# Substitutions in a minibinder against bacterial aldoketomutase

An aspartate, set between a serine and a glycine in a surface loop, lay at the heart of the site on the target, a bacterial aldoketomutase. The starting binder was a helical protein of 73 residues.

Target sequence: MSMKAKRLLHTRLRISNLEESIKFFTQVLGMNVVRQTKSPRGSVLTFLRIAGSEEEIELCYYPESGKVDVPPDLIHLAFEVDNLEQFGIHSSKLGYPFSDGPTITSSGTKFAFIDGPDGYEIELIERKENDSI

Starting binder: QPTLEEILRRFSIEELEAMLAYVSYLQARLRAAREAGGGSYSPSQARTYEALRRLNEAVSRVLAERIEEERQQ

A model of the two together, with the target as the first chain:
């Protein structure tokens, strides 16, 4: 028996613009909307997932709470990509150019950042072929 | 007065790639300094990082547009 959490199920992000955020996570990051519902207070909750992963992103749209503006360096989400340079061209065409990088670490891992809607920072990581974790 | 992106479009793809590499290098140096200094930027480092972020975005966008234009020719 273990007294630890078993899985991270979802991360909730408050957002200012539902359509813009859904387009970002689906078109730039390739996630799929797996369900959408309304909370009792009237928030529109949209759940997204990458095929093959169990973790979800929950977008919470509640305009009465005001504009969302995530300060820099507070939080970011990291996603693995197959080819960082090609991903940068793809994301830039959709309006999300790299804001930091590309950078190659001493281990050969490549990473870069884009700024998603509302200032949610997204890290994109291309692992070196023989990285195991 | 021309925008930053209008100015950047006057450069070759090779020149834009060099600019991106150097901006990325400076951002990596600032990140390393932040980590060595306990995880935060000084106020001047923060201003520099934000300027580099905006420059990276502009160079990356123009570079991607120029690459796509050449692929379509």
């Amino acid at each position: 028996m273990s007294m630890k959490a078993k899985r991270l199920l979802h991360t909730r992000l408050r957002i200012s613009n539902l359509e813009e955020s859904i387009k970002f996570f689906t078109q730039v990051l390739g996630m799929n909307v797996v369900r959408q519902t309304k909370s009792p207070r009237g928030s529109v909750l949209t759940f997204l997932r990458i095929a093959g992963s169990e973790e979800e992103i929950e977008l919470c749209y509640y305009p009465e709470s005001g504009k969302v503006d995530v300060p820099p360096d507070l939080i970011h989400l990291a996603f693995e990509v197959d080819n960082l340079e090609q991903f940068g061209i793809h994301s830039s065409k959709l309006g999300y150019p790299f804001s930091d990088g590309p950078t190659i670490t001493s281990s050969g891992t490549k990473f870069a950042f884009i700024d998603g809607p509302d200032g949610y920072e997204i890290e994109l990581i291309e692992r070196k072929e023989n990285d195991s974790i | 007065q021309p925008t930053l992106e209008e100015i950047l479009r006057r450069f070759s793809i090779e020149e834009l790639e060099a600019m991106l590499a150097y901006v990325s290098y400076l951002q990596a140096r600032l990140r390393a300094a932040r980590e060595a200094g306990g995880g935060s930027y000084s106020p001047s480092q923060a201003r520099t990082y934000e300027a580099l972020r905006r420059l990276n975005e502009a160079v990356s966008r123009v570079l991607a547009e120029r690459i796509e234009e050449e692929r379509q020719q």

That aspartate was Asp100, within the target loop running from Pro97 to Pro102. The binder's second and third helices lay against this loop, also reaching the target's Asp73 and Asp115 and a target helix bearing Ile89 and Lys93.

All structures and outcomes here were inferred from computer predictions, and none was measured. Each variant was made from the best design so far and compared with it.

## Variant 1: p.Tyr49Arg

With p.Tyr49Arg in its third helix, the binder was predicted to bind far worse. Tyr49 had rested against the target's Asp100 and hydrogen-bonded to it. Arginine might seem a natural partner for an aspartate, but the variant could not be placed reliably on the target, leaving its contacts unknown. Tyrosine stayed.

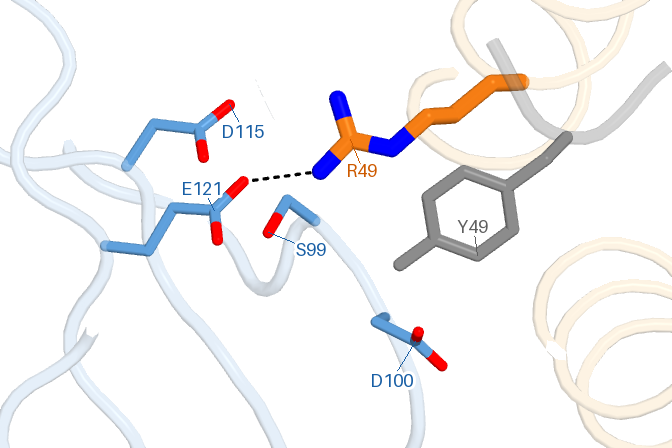
The p.Tyr49Arg substitution, with the old side chain in gray, the new one in orange and target residues Ser99, Asp100, Asp115 and Glu121 in blue. Only one of the repeated predictions is pictured each time, with dashes for its possible hydrogen bonds; the text follows the consensus of the predictions, so the two can differ.

## Variant 2: p.Tyr49Glu

At the same position, p.Tyr49Glu was also predicted to bind far worse and was dropped. No dependable arrangement of the complex emerged. A carboxylate in place of the tyrosine that had touched the target's Asp100 may have caused repulsion, although that could not account for the arginine result.

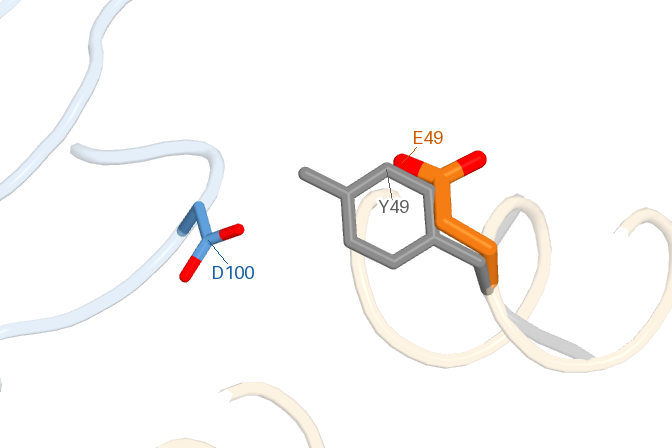
The p.Tyr49Glu variant laid onto the earlier design's pose, beside target Asp100.

## Variant 3: p.Gly39Phe

The loop substitution p.Gly39Phe left predicted binding about the same. Neither glycine nor phenylalanine kept up a contact with the target. Elsewhere, binder Tyr49 settled against target Pro72, and binder Arg71 gained a hydrogen bond to target Gln86. These additions brought no evident benefit, and Gly39 was retained.

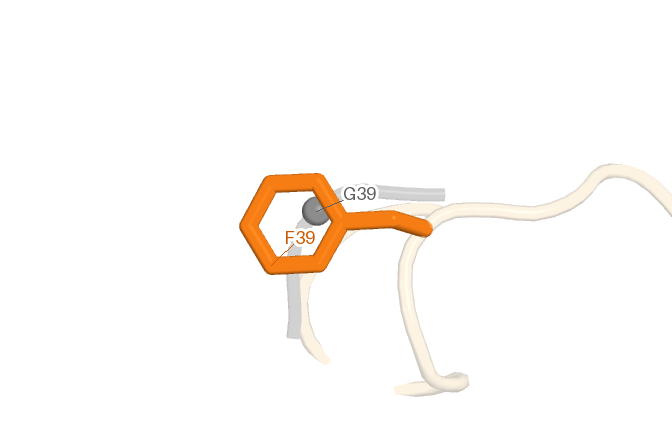
The p.Gly39Phe substitution, with no target residue near enough to draw.

## Variant 4: p.Arg34Met

Predicted binding became far worse with p.Arg34Met, in the second helix. Arg34 had formed a salt bridge with the target's Asp73, whereas the methionine variant found no trustworthy placement. Methionine is long and flexible but uncharged, so loss of the ion pair was a plausible cause. The starting design remained the best so far.

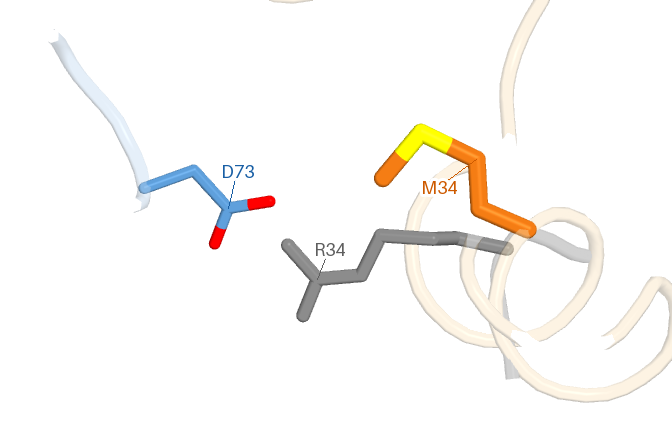
The p.Arg34Met variant superimposed on the earlier design's pose, with target Asp73.

## Variant 5: p.Glu68Leu

Near the end of the third helix, p.Glu68Leu gave a binder that was predicted to bind better. Glu68 had leaned on the target's Ile89 and Lys93 and formed a salt bridge with the lysine. Leucine gave up that bridge but still touched both residues, and binder Tyr49 gained contact with target Pro72.

Isoleucine and the hydrocarbon stem of lysine offer a nonpolar surface, which probably suited leucine better. An exposed salt bridge can be worth little, because water competes for its charges. This variant became the best design so far.

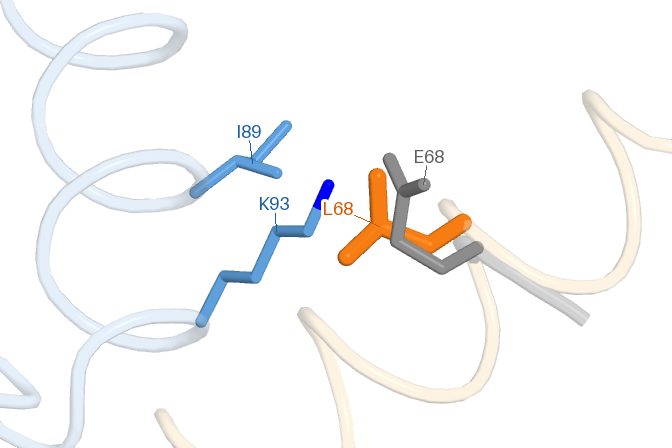
The p.Glu68Leu substitution beside target Ile89 and Lys93.

## Variant 6: p.Ser60Asp

The third-helix variant p.Ser60Asp was predicted to bind far worse. Ser60 had only grazed the target's Ser92, Pro97 and Phe98, and with aspartate the binder's position became uncertain. A larger, charged group may have been hard to accommodate so close to the loop. Serine was kept.

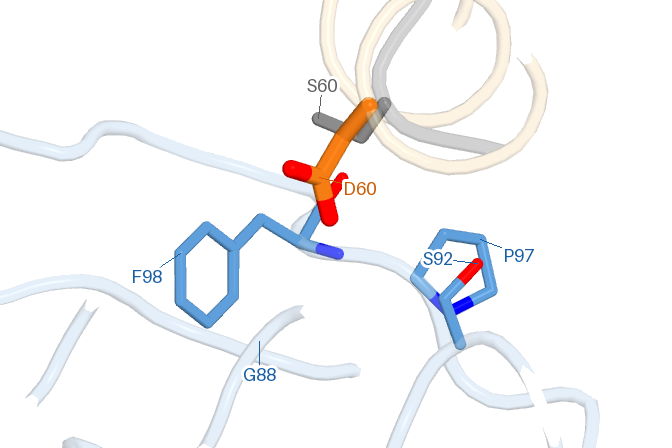
The p.Ser60Asp variant overlaid on the earlier design's pose, with target Gly88, Ser92, Pro97 and Phe98.

## Variant 7: p.Arg61Val

One residue along, p.Arg61Val likewise made predicted binding far worse and was discarded. Arg61 had lain against the target's Pro97, but the variant yielded no reliable complex to inspect. Valine may have been too short to reach the proline ring, and its branching near the backbone also tends to disfavor a helix.

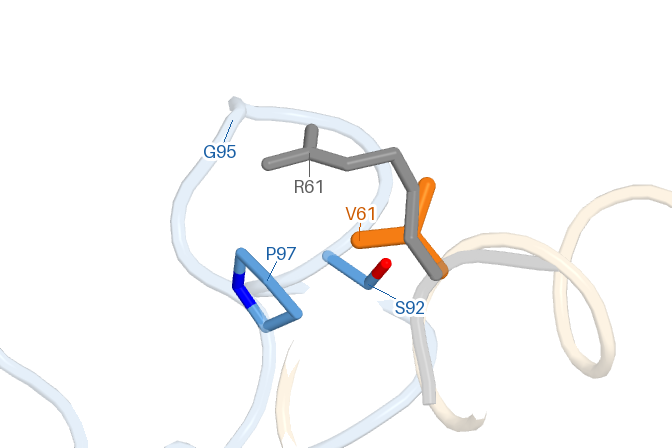
The p.Arg61Val variant placed on the earlier design's pose, with target Ser92, Gly95 and Pro97.

## Variant 8: p.Glu50Asp

Shortening a third-helix side chain through p.Glu50Asp made no appreciable difference to predicted binding. Glu50 had merely brushed the target's Pro72, and aspartate had no persistent partner. That marginal contact apparently mattered little, and the substitution was not carried forward.

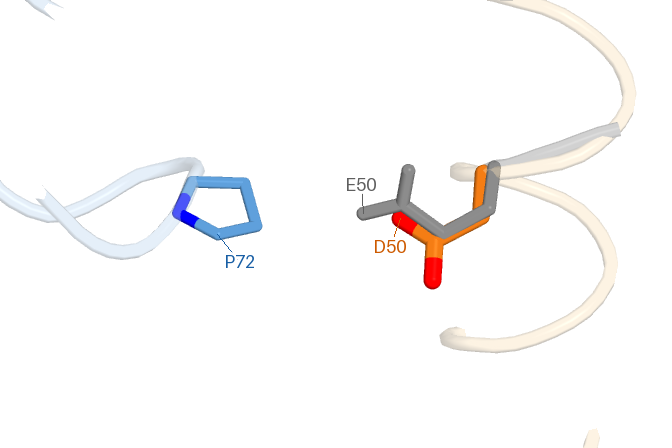
The p.Glu50Asp substitution near target Pro72.

## Variant 9: p.Gln27Met

A binder carrying p.Gln27Met in the second helix was predicted to bind far worse. Gln27 had hydrogen-bonded to the backbone of target Ser99 and Gly101 while resting against Asp100. Methionine preserved only the Asp100 contact.

Other contacts shifted too. Binder Ser24 lost its hydrogen bond to the backbone of target Pro102, and binder Glu57 lost its backbone pairing with target Phe98. Binder Tyr49 left target Pro72 and bonded to Asp100, while binder Asn56 gained a bond to the Phe98 backbone. The glutamine amide probably helped align the binder along the loop in a way that a similarly sized nonpolar group could not. Gln27 stayed.

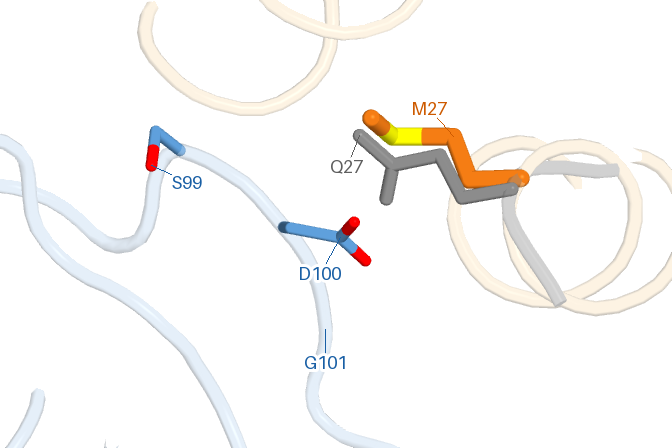
The p.Gln27Met substitution with target Ser99, Asp100 and Gly101.

## Variant 10: p.Tyr49Arg

Introduced into the design containing Leu68, p.Tyr49Arg was predicted to bind better. In this background Tyr49 had touched the target's Pro72 and hydrogen-bonded to its Glu121. Arginine replaced those contacts with a salt bridge to Glu121, plausibly a good match for this acidic region. The variant became the best design so far.

The same substitution had fared far worse in the starting design, where Tyr49 engaged target Asp100. Only binder position 68 differed between the backgrounds, and the contacts did not explain how so distant a change reversed the result. A substitution's outcome in one sequence need not transfer to another.

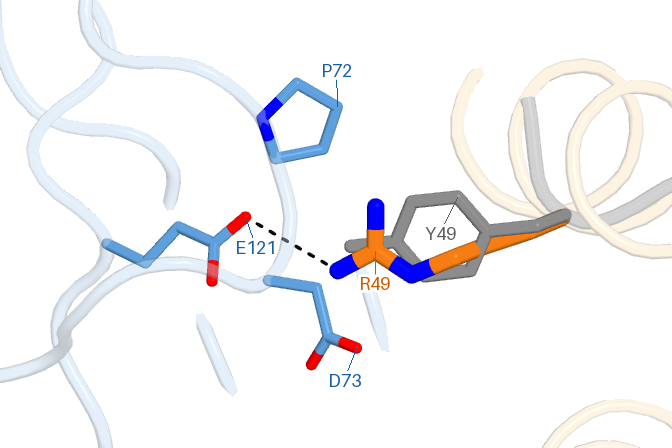
The p.Tyr49Arg substitution among target Pro72, Asp73 and Glu121.

## Variant 11: p.Glu57Gln

Better binding was also predicted for p.Glu57Gln, in the third helix. Glu57 had contacted the target's Pro97 and Ser99 and shared a backbone hydrogen bond with Phe98, but its negative charge sat close to target Asp115. Glutamine kept those loop contacts and hydrogen-bonded to Asp115.

Exchanging a carboxylate for an amide of nearly the same shape probably turned a repulsion into an attraction. Gln57 joined Arg49 and Leu68 in the best design so far.

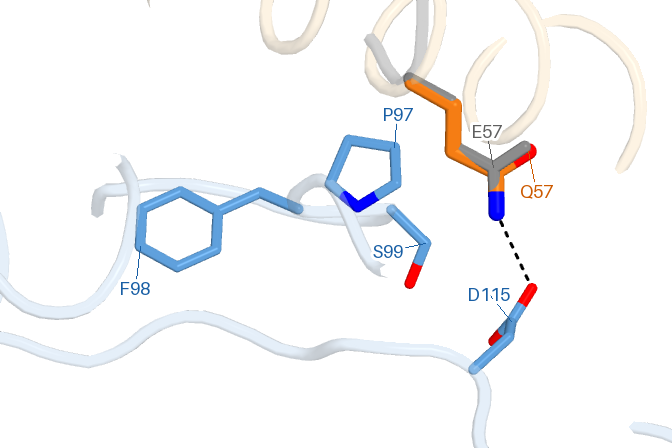
The p.Glu57Gln substitution with target Pro97, Phe98, Ser99 and Asp115.

## Variant 12: p.Ser60Asn

The p.Ser60Asn variant was predicted to bind worse and was set aside. Where serine had scarcely met the target, asparagine pressed against its Phe98 and hydrogen-bonded to the backbone of Phe98 and Gly101. Binder Asn56 also gained a bond to the Phe98 backbone.

These added contacts did not explain the decline. Together with the aspartate result, it suggested that this position suited a small side chain.

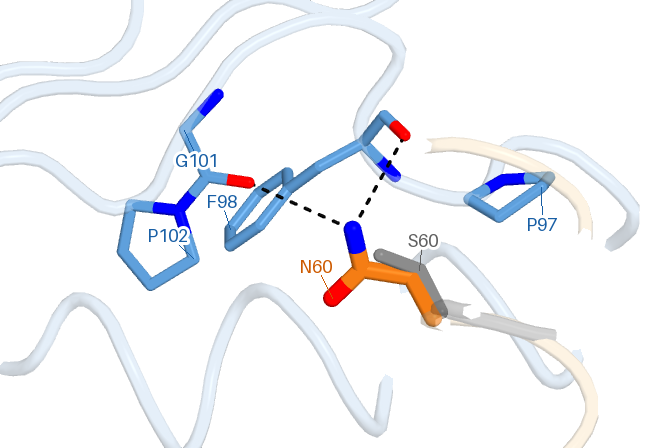
The p.Ser60Asn substitution beside target Pro97, Phe98, Gly101 and Pro102.

## Variant 13: p.Glu17Arg

After the charge reversal p.Glu17Arg in the second helix, the binder was predicted to bind about as well as before. Glu17 had made no lasting target contact, whereas arginine formed a salt bridge with target Glu85. An ion pair at the rim may have been too exposed to water to add much, and Glu17 remained.

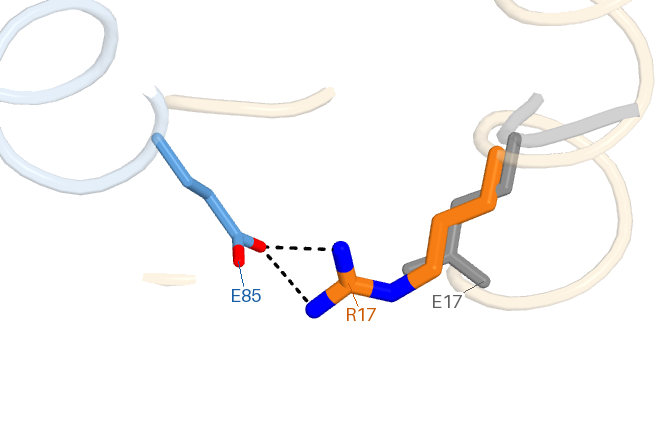
The p.Glu17Arg substitution and target Glu85.

## Variant 14: p.Arg34Tyr

Placing an aromatic ring in the second helix with p.Arg34Tyr led to worse predicted binding. The salt bridge to target Asp73 disappeared, and tyrosine found no stable partner. Binder Arg49 picked up a bridge to Asp73 and binder Ala64 met target Ile89, apparently without making up the loss. As with methionine, the result pointed to a role for positive charge here, and Arg34 was kept.

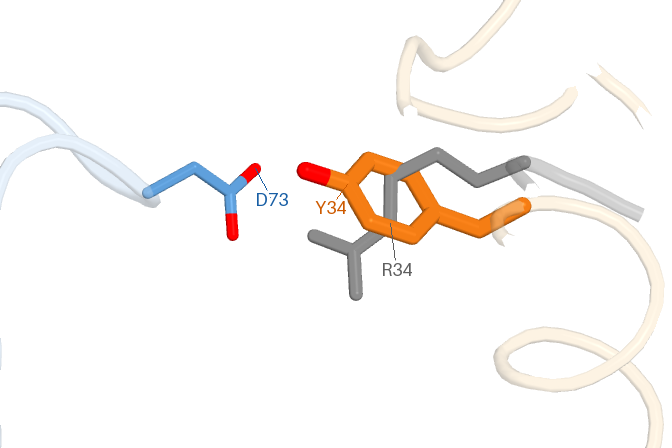
The p.Arg34Tyr substitution near target Asp73.

## Variant 15: p.Leu68Glu

The reversion p.Leu68Glu was predicted to bind worse. Leucine had covered the target's Ile89 and Lys93, but the restored glutamate touched only Ile89 and did not recover its original salt bridge. This supported a preference for nonpolar packing at this patch, and Leu68 stayed.

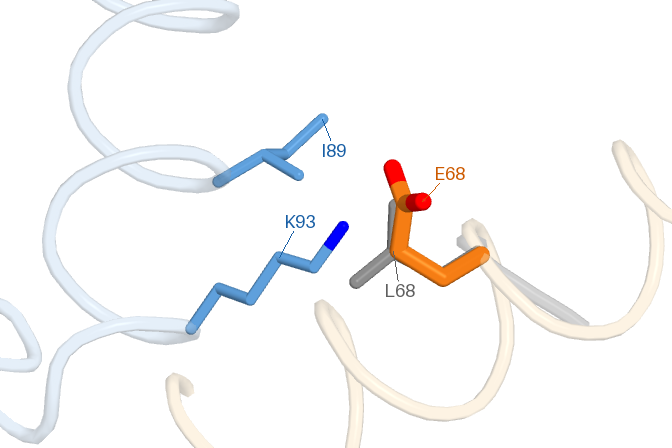
The p.Leu68Glu substitution beside target Ile89 and Lys93.

## Variant 16: p.Arg71Tyr

Close to the binder's C terminus, p.Arg71Tyr worsened predicted binding and was not adopted. Arg71 had hydrogen-bonded to the target's Gln86, while tyrosine made no consistent contact. Its rigid ring probably could not position a hydrogen-bond donor where the flexible arginine had.

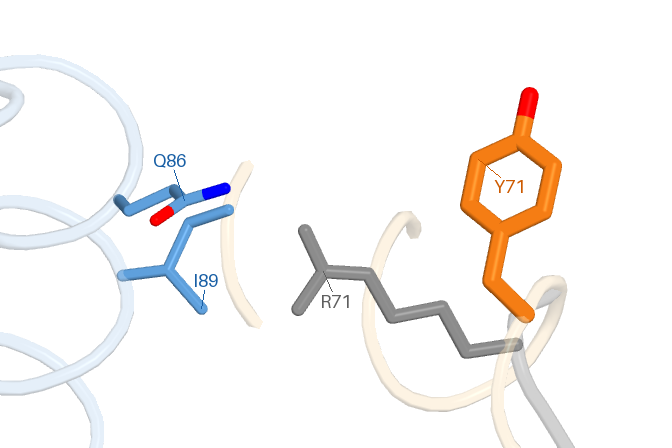
The p.Arg71Tyr substitution with target Gln86 and Ile89.

## The design with p.Tyr49Arg, p.Glu57Gln and p.Glu68Leu

The best design overall was variant 11, which combined these three substitutions in the third helix. It was predicted to bind far better than the starting binder, and its interface was modelled with confidence.

Final binder: QPTLEEILRRFSIEELEAMLAYVSYLQARLRAAREAGGGSYSPSQARTREALRRLNQAVSRVLAERILEERQQ

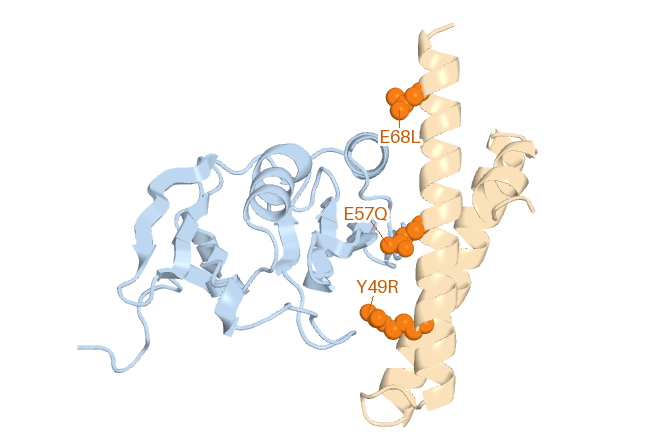
The whole final complex, with the target in pale blue, the binder in pale orange and the side chains changed by p.Tyr49Arg, p.Glu57Gln and p.Glu68Leu as orange spheres.

## What the predictions favored against this target

At the target's central loop, the predictions favored polar groups that met the exposed backbone, notably the amide of binder Gln27 over methionine. Binder Ser24 and Asn56 also bonded to that backbone, and Leu20 rested on target Pro102, although these positions were never varied. Beside target Pro97, the binder fared better with a long arginine at 61 than with valine, and with a small serine at 60 than with aspartate or asparagine.

Around the target's acidic residues, positive or neutral polar partners were favored. Binder Arg34 paired with target Asp73, and binder Gln57 suited target Asp115 better than glutamate did. Binder Arg49 paired with target Glu121, though it helped only once Leu68 was present. The binder's untested Arg31 and Arg53 bridged to target Asp100 and Asp115, respectively.

On the target helix, the predictions favored a nonpolar leucine at binder position 68 against Ile89 and Lys93, and a flexible donor, Arg71, reaching target Gln86. Overall, they argued against putting acidic side chains at binder positions 49, 57, 60 and 68, removing the charge at 34, enlarging residue 60, or trading the backbone hydrogen bonds of Gln27 for packing alone.